# Fitting a minibinder to a YokE-like PH domain

This site on a YokE-like PH domain-containing protein from Actinomycetes poses a mixed chemical problem. Phenylalanines and prolines, many of them on loops, lie among acidic and basic side chains, so a binder has to cover greasy surface while accommodating the charges beside it. All structures and binding outcomes here come from computation, and none has been measured in an experiment.

Target sequence: MTSTRASMSYATALNRNELFESPGLRRDIPALLHPEEEVLLVLPGVAGDFPDVMIATADRFLLASVAGPLKRSKIKKEVPAAQVTGARYRSGLFSRMRVATAAGGEITMVPNRKADAERFAHEFEHLIRTGSLPR

Starting binder, 94 residues: MSKKEIREKIKKAEEKLNEIVEKYKENGDYDNAMEEARKVLRVVQGGGSILTYYISEFLLAKFIRQLARYEGDDEEEDDDDDEEELEELIEAFA

A model of the two together, with the target as the first chain:
């Protein structure tokens, strides 16, 4: 594994979550990122047949799929950071993490852990509003 | 681990995951359901092959989708190939 800004920042952001051991999440997803890209926030969850991950970088927001051994991990949805207009997660209820876009659609995922989604939504809203993560 | 052995582990795990789904229907405690599911899936991972981790990831995703369907969350992702994908993982053993 090459030590790039993307791989290092991704690992740091990923490790803030309660994790289930996932080689795809740890190894295969960083390969989808531009090497110099700075990952700011990561949230694991499920939107399809395999684990998915929401990733906010300095440049974009994306939803990526962790693939099984016979498929490649892939970016399922991607928007430039400037096109992300909101992030929300409804506490206390079964809910999807929802990321709003300027085009009017939402990118959604069921998070693995409610507490991780609550933090992700809070920090992403702050990032959208201010341009930087909360302290 | 043989294909037969992993199929038996998967069957047992699915039975336990179904029990967890039924408990979730009674109490609505998503975080507890996820924690119980993780414990079940660690048993699947006990085979030591990286393929057992991919199988457990597939089963976890299927479990989460079952909870979502119970809650009436039918937003798209089309996943009609669930059993085909699991079979492909099993066939990758030996």
């Amino acid at each position: 594994m090459t030590s790039t800004r993307a791989s290092m920042s991704y690992a740091t952001a990923l490790n803030r979550n309660e994790l289930f051991e996932s080689p795809g999440l740890r190894r295969d997803i960083p390969a989808l990122l531009h090497p110099e890209e700075e990952v700011l926030l990561v949230l694991p969850g499920v939107a399809g047949d395999f684990p998915d991950v929401m990733i906010a970088t300095a440049d974009r927001f994306l939803l990526a799929s962790v693939a099984g051994p016979l498929k490649r991990s892939k970016i399922k949805k991607e928007v430039p950071a400037a096109q992300v207009t909101g992030a929300r997660y409804r506490s206390g209820l079964f809910s999807r993490m929802r990321v709003a876009t300027a085009a009017g659609g939402e990118i959604t995922m069921v998070p693995n852990r409610k507490a991780d989604a609550e933090r992700f939504a809070h920090e992403f809203e702050h990032l959208i509003r201010t341009g930087s993560l909360p302290r | 681990m043989s294909k037969k052995e992993i199929r038996e582990k998967i069957k047992k795990a699915e039975e336990k995951l179904n029990e967890i789904v039924e408990k979730y229907k009674e109490n609505g405690d998503y975080d507890n359901a996820m924690e119980e599911a993780r414990k079940v899936l660690r048993v699947v991972q006990g085979g030591g092959s990286i393929l057992t981790y991919y199988i457990s990831e597939f089963l976890l995703a299927k479990f989460i989708r079952q909870l979502a369907r119970y809650e009436g969350d039918d937003e798209e992702e089309d996943d009609d190939d669930d059993e085909e994908e699991l079979e492909e993982l099993i066939e990758a053993f030996a």

Each mutant is built from the working design, meaning the best so far, and compared with it. Replacements are always in the binder and are carried forward only where stated.

## Helix 3 against target Val46 and Val110

The first mutant combines Ile64→Ser and Asp79→Leu. Ile64, on helix 3, rests against target Val46 and Val110, while the loop residue Asp79 sits near the like charge of target Asp49. The pair is computed to be strongly unfavorable. No reliable binding arrangement emerges, so there are no new contacts to read. Putting a small polar group against two valines is a plausible cause, though the replacements are not separated.

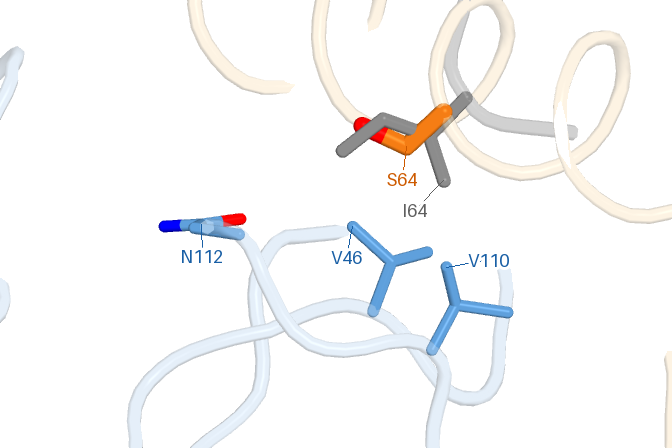
Ile64→Ser beside target Val46, Val110 and Asn112, with the old side chain in gray, the new one in orange and target residues in blue. In every panel, a dashed line is a polar contact in that particular model; the text goes by what most predictions agree on, which may be fewer bonds.

Next come Ile64→Met, Ala68→Arg and Glu77→Asp. Ile64 lies on the two valines, Ala68 touches target Phe94, and Glu77 has no lasting partner. Predicted binding is greatly reduced, and again the binder cannot be placed with confidence. Flexible methionine may fit less well than branched isoleucine, or arginine may be too large for alanine's space.

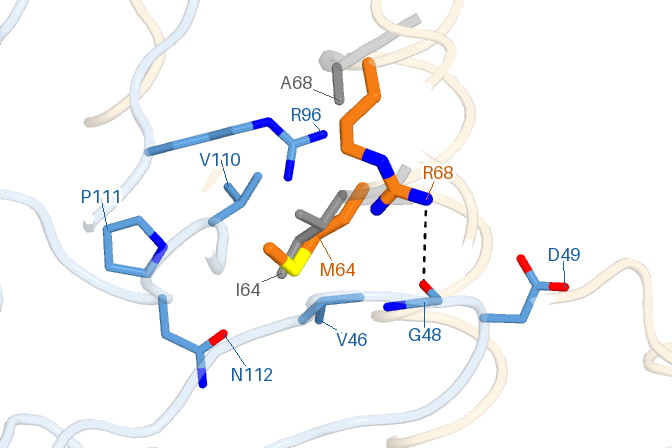
Ile64→Met and Ala68→Arg near target Val46, Asp49, Arg96 and Val110.

## Helix 2 beside target Arg113

Met34→Leu changes a helix 2 residue that leans on target Asn112. The predicted effect is positive, and Leu34 enters the working design. Leucine touches target Arg113 instead. Binder Tyr30 gains a hydrogen bond to the target Asn112 backbone, and helix 3 adds contacts with target Pro51 and Val46, although binder Asp31 lets go of target Lys114. The more compact side chain may let both helices settle better.

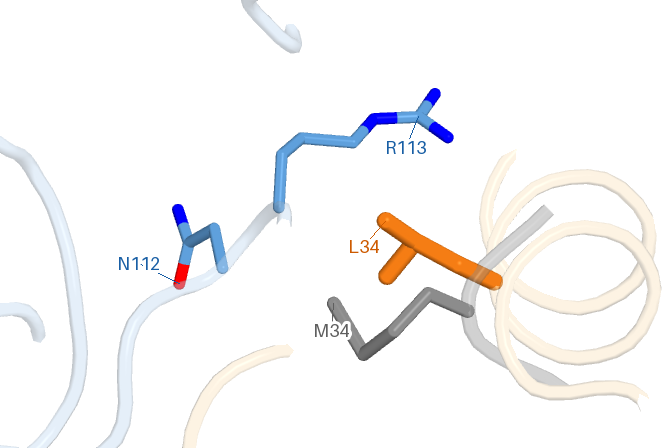
Met34→Leu next to target Asn112 and Arg113.

Leu34→Phe enlarges that neighbor of target Arg113, and comes with Gly72→Glu at a loop position lacking a stable contact. This is predicted to be highly deleterious. Phe34 reaches target Asn112 and Arg113, Glu72 only grazes target Arg96, and binder Asp73 loses its salt bridge to that arginine. The ring may be too bulky, or the loop may need glycine's flexibility.

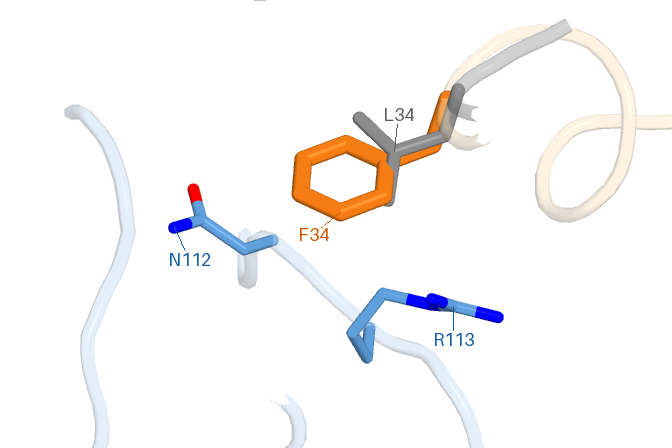
Leu34→Phe with target Asn112 and Arg113.

Another mutant carries Arg38→Glu, Ala68→Ser and Asp80→Glu. On helix 2, Arg38 touches target Phe20 and hydrogen-bonds to the target Leu19 backbone, close to the positive charge of target Arg113. Ala68 meets target Phe94, and Asp80 has no regular partner. The set is computed to be favorable, and all three are kept. Glu38 stays on Phe20 and forms a salt bridge with Arg113, which binder Glu35 gives up. Ser68 adds target Val110, and Glu80 brushes target Phe50. Turning repulsion into attraction is an appealing explanation, but the credit belongs to the group.

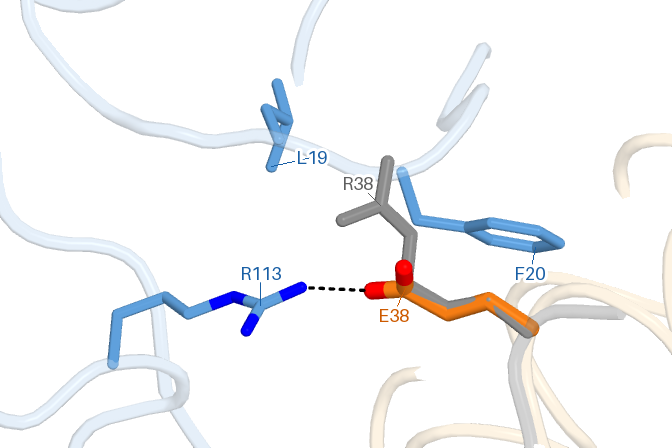
Arg38→Glu among target Leu19, Phe20 and Arg113.

## The target's phenylalanines and the binder's acidic loop

Phe58→Leu on helix 3 and Asp82→Glu on helix 4 both alter residues touching target Phe50, with Asp82 also lying against target Asp49. Predicted binding is improved, so both join the working design. The new side chains keep the same partners, leaving the gain unexplained by contacts alone. Leucine may simply fit against the target's ring more comfortably.

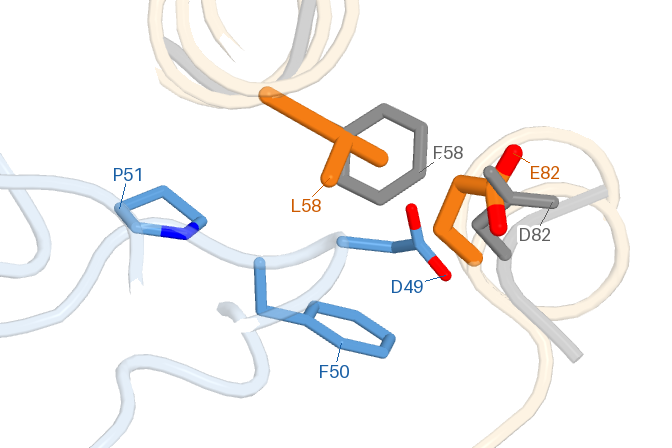
Phe58→Leu and Asp82→Glu around target Asp49, Phe50 and Pro51.

On helix 2, Leu41→Tyr replaces a side chain resting on target Phe20. The predicted effect is negative. Tyrosine still touches Phe20, but neighboring binder Arg42 loses its salt bridge to target Glu21, suggesting that the larger ring disturbs the local fit.

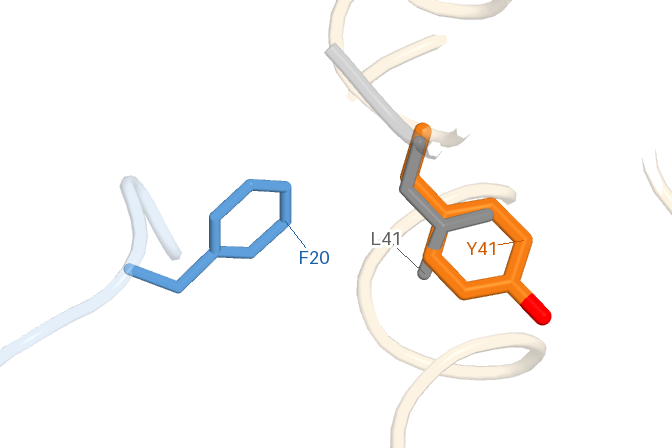
Leu41→Tyr beside target Phe20.

Asp78→Asn removes a charge from a loop position with no persistent target contact. It is predicted to be neutral and is not retained. Asparagine finds no partner either, so this charge probably contributes little.

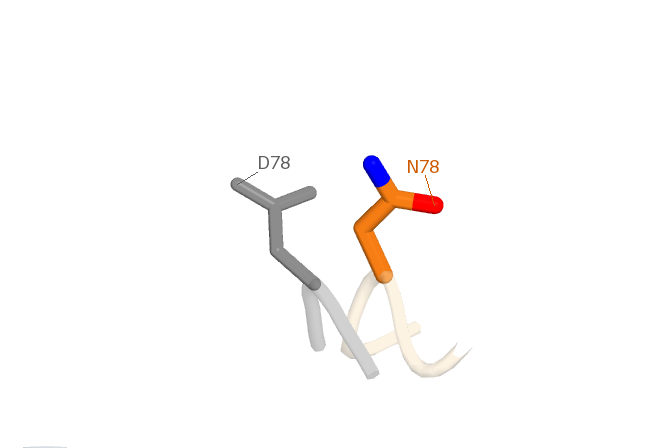
Asp78→Asn, with no target residue near enough to show.

Glu38→Arg, Val44→Ile and Glu75→Asp are tested together. Glu38 pairs with target Arg113, and Val44 has no steady contact. From the loop, Glu75 holds target Arg96, forms a salt bridge with target Arg98 and hydrogen-bonds to target Thr108. Predicted binding is sharply reduced. Arg38 again faces a like charge, Ile44 remains unengaged, and Asp75 keeps none of the glutamate's contacts. Restored repulsion and an acid one carbon too short could both contribute.

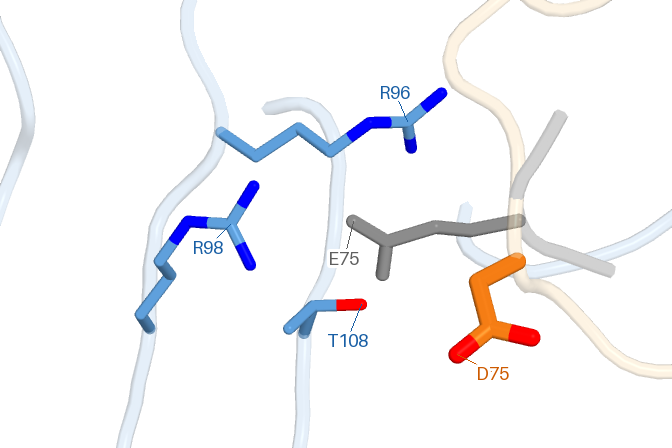
Glu75→Asp near target Arg96, Arg98 and Thr108.

## The middle of helix 3

The next combination is Gln45→Lys, Glu57→His and Glu71→Trp. Gln45 skims target Phe20 and Glu21, and Glu71 touches target Phe94. Glu57 nestles against target Ser22, Pro23 and Pro51, hydrogen-bonding to the backbone of target Gly24 and Leu25. The result is computed to be very unfavorable, with no dependable model of the complex. A carboxylate suits the exposed backbone NH groups at the start of a target helix, and histidine may be a poor substitute, though the other replacements could also matter.

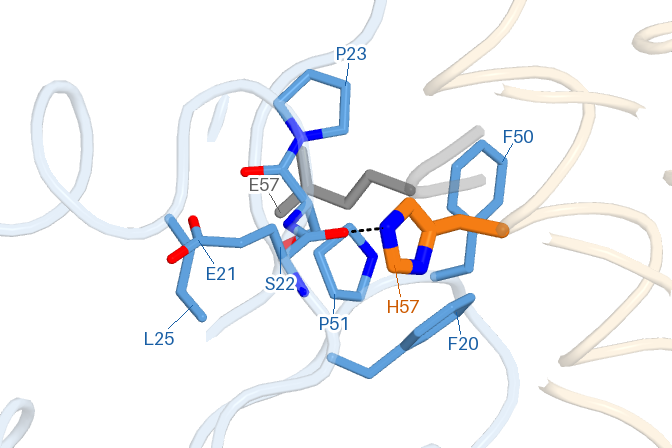
Glu57→His near target Ser22, Pro23, Leu25 and Pro51.

Glu38→Gln, Arg42→Val and Glu57→Tyr change the partners of target Arg113, Glu21 and that same helix backbone, respectively. The predicted effect is strongly negative. Gln38 hydrogen-bonds to Arg113 and Val42 retains target Phe20, but both salt bridges are gone. Tyr57 reaches target Phe20, Val66 and Asn112 while giving up the bonds to Gly24 and Leu25. The new packing apparently cannot make up for the combined polar losses.

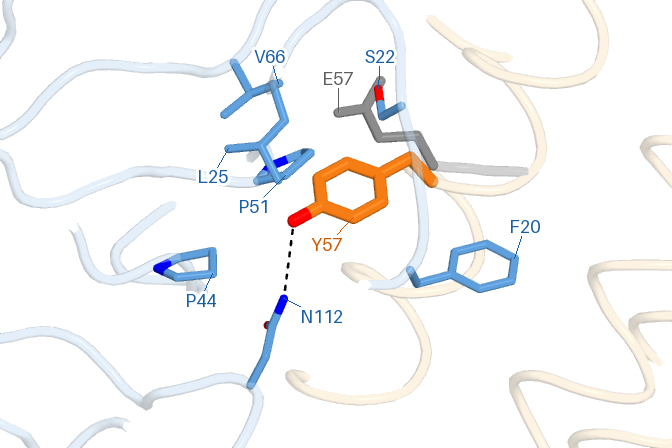
Glu57→Tyr amid target Phe20, Leu25, Pro51, Val66 and Asn112.

Leu60→Trp, made alone, changes another residue lying on target Phe20. It is predicted to be severely deleterious. Tryptophan keeps Phe20 and adds a hydrogen bond to target Asn112, yet binder Tyr30 comes off target Phe94, and binder Arg42 stops packing against target Phe20 and Glu21. The indole probably wedges helix 2 out of position, showing how a local gain can cost contacts elsewhere.

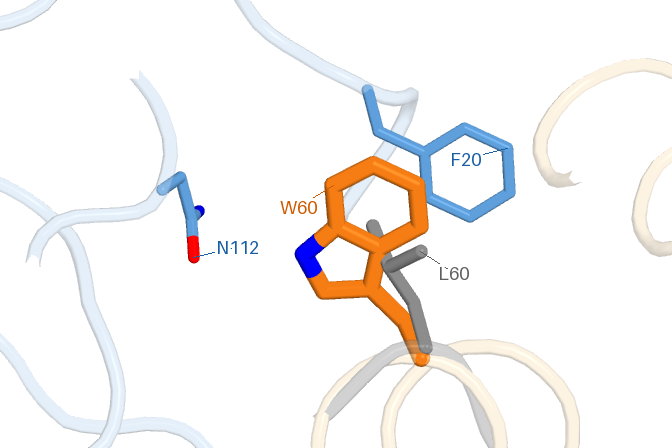
Leu60→Trp with target Phe20 and Asn112.

## The flanks around target Phe50, Pro69 and Phe94

Glu38→Phe and Glu80→Tyr each replace an acid that touches both a ring and a base: target Phe20 and Arg113 for Glu38, and target Phe50 and Lys71 for Glu80 in the working design. Predicted binding is reduced. Each aromatic keeps its phenylalanine contact but loses the salt bridge, which suggests that charge pairing matters at one or both positions.

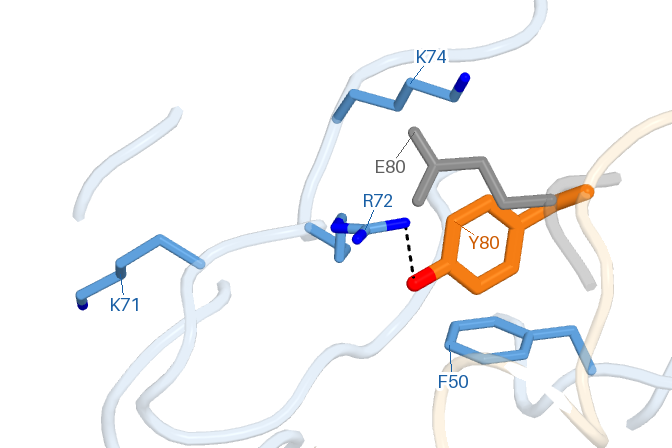
Glu80→Tyr near target Phe50, Lys71, Arg72 and Lys74.

Tyr30→Gln, Glu38→Ile and Tyr54→Lys span the site. Tyr30 lies against target Phe94 and Lys114, and Glu38 pairs with target Arg113. Tyr54, on helix 3, covers target Pro23, Gly24, Gly68 and Pro69 while hydrogen-bonding to target Asp28. This mutant is computed to be highly unfavorable, and the binder shifts on the target. Gln30 makes only hydrogen bonds to the target backbone, Ile38 keeps only target Phe20, and Lys54 forms a salt bridge with Asp28. That new ion pair seems a poor trade for two packed rings and the Arg113 bridge.

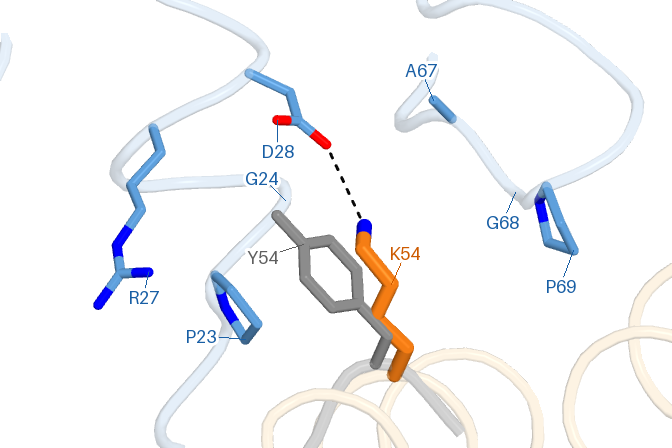
Tyr54→Lys among target Pro23, Gly24, Asp28, Gly68 and Pro69.

Glu82→Asp restores the original residue at the position touching target Asp49 and Phe50. Predicted binding is essentially unchanged, as are the contacts, and Glu82 stays. Because this undoes half of an earlier pair, it points to Phe58→Leu as the likely source of that gain.

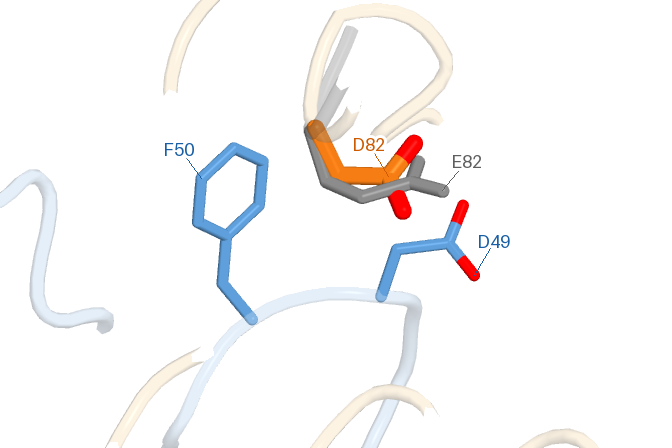
Glu82→Asp beside target Asp49 and Phe50.

Leu34→Phe is now paired with Leu89→Tyr. Leu34 touches target Arg113, and Leu89, on helix 4, sits on target Pro69 and Leu70. The predicted effect is large and negative. Phe34 adds target Asn112, Tyr89 trades Pro69 for packing and a backbone hydrogen bond at target Gly68, and binder Arg42 loses target Glu21. Both Phe34 mutants fare badly, which hints at a size limit, but neither isolates it.

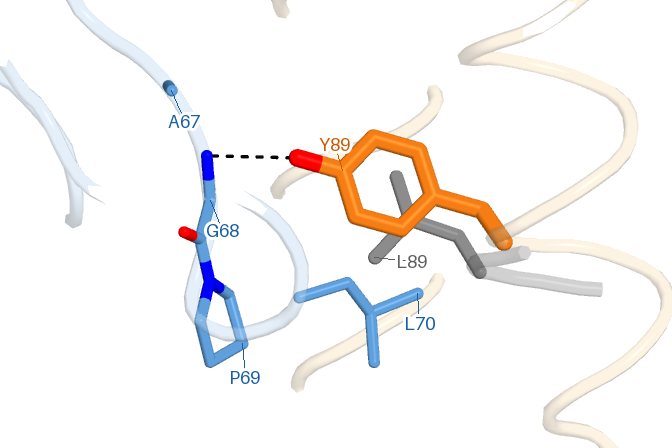
Leu89→Tyr along target Ala67, Gly68, Pro69 and Leu70.

Tyr30→Trp and Asp73→Gly alter the helix 2 ring against target Phe94 and Lys114 and the loop acid paired with target Arg96. Together they are predicted to be deleterious. Trp30 keeps Lys114 and the bond to the target Asn112 backbone but swaps Phe94 for target Val110, while Gly73 hardly reaches Arg96. Either the lost aromatic contact or the lost salt bridge could be responsible.

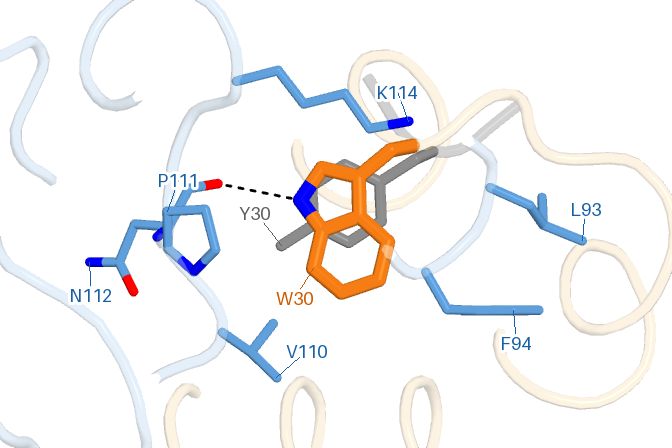
Tyr30→Trp near target Phe94, Val110, Asn112 and Lys114.

Glu82→Tyr replaces the acid lying against target Asp49 and Phe50. It is predicted to be neutral and is not adopted. Tyrosine keeps Phe50 and removes the like-charge pairing, while binder Glu77 loses its salt bridge with target Lys77. These effects may cancel, or the position may simply be tolerant.

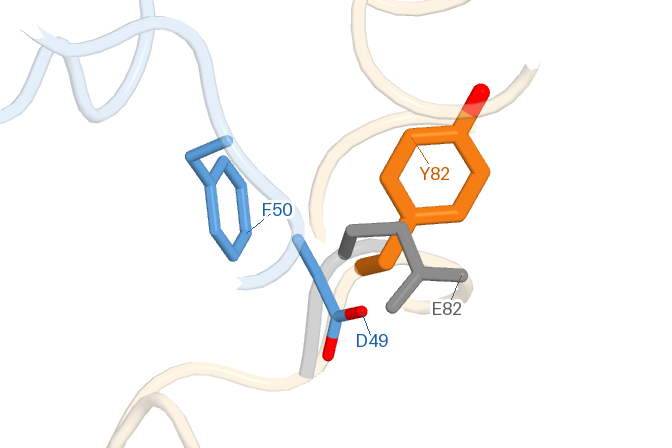
Glu82→Tyr next to target Asp49 and Phe50.

At the end of helix 3, Glu71→Phe changes a residue touching target Phe94. The replacement is computed to be unfavorable. The two rings meet, but binder Tyr30 loses target Lys114 and binder Arg42 loses packing on target Glu21. Small adjustments across the interface may outweigh the aromatic pairing, although the contacts give no clear cause.

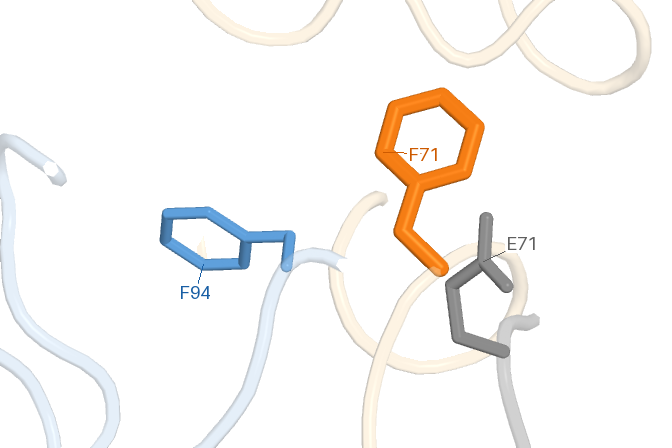
Glu71→Phe beside target Phe94.

## The interface as a whole

The best design carries Met34→Leu, Arg38→Glu, Phe58→Leu, Ala68→Ser, Asp80→Glu and Asp82→Glu. Its predicted binding is greatly improved over the start, and its interface is modelled with confidence.

Final sequence: MSKKEIREKIKKAEEKLNEIVEKYKENGDYDNALEEAEKVLRVVQGGGSILTYYISELLLAKFIRQLSRYEGDDEEEDDEDEEEELEELIEAFA

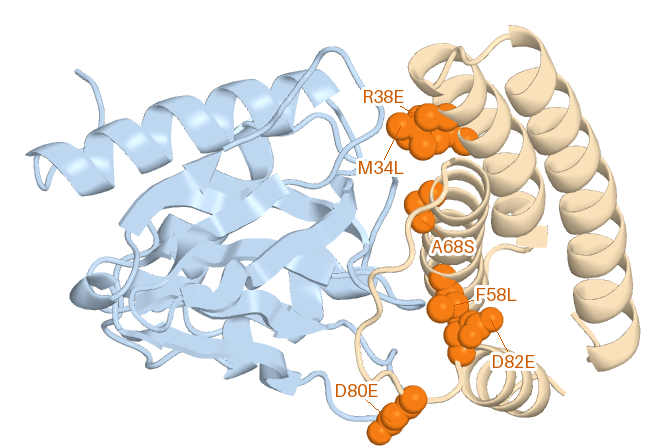
The final complex, with the target in pale blue, the binder in pale orange and side chains that differ from the start as orange spheres.

The predictions favor medium-sized aliphatic side chains on the binder helices: Leu41 and Leu60 on target Phe20, Leu58 on target Phe50, Leu34 beside target Arg113, and Ile64 on target Val46 and Val110. They also favor keeping binder Tyr30 and Tyr54, each of which combines packing with a hydrogen bond.

Around this core, they favor acids that reach a specific partner: Glu38 for target Arg113, Asp73 for target Arg96, Glu75 for target Arg98, Glu80 for target Lys71, and Glu57 for the backbone of target Gly24 and Leu25. Support for these acids, the tyrosines and Ile64 comes from combined replacements, so their individual weights are uncertain. Binder Arg42 often loses target Glu21 in poorer mutants, making that pair look worth preserving, whereas binder positions 78 and 82 tolerate the changes tried.

The predictions argue against placing a positive charge beside target Arg113, shortening or removing paired acids, and swapping fitted leucines for large aromatics. Even next to this target's phenylalanines, they favor a snug leucine or a well-paired glutamate over another ring.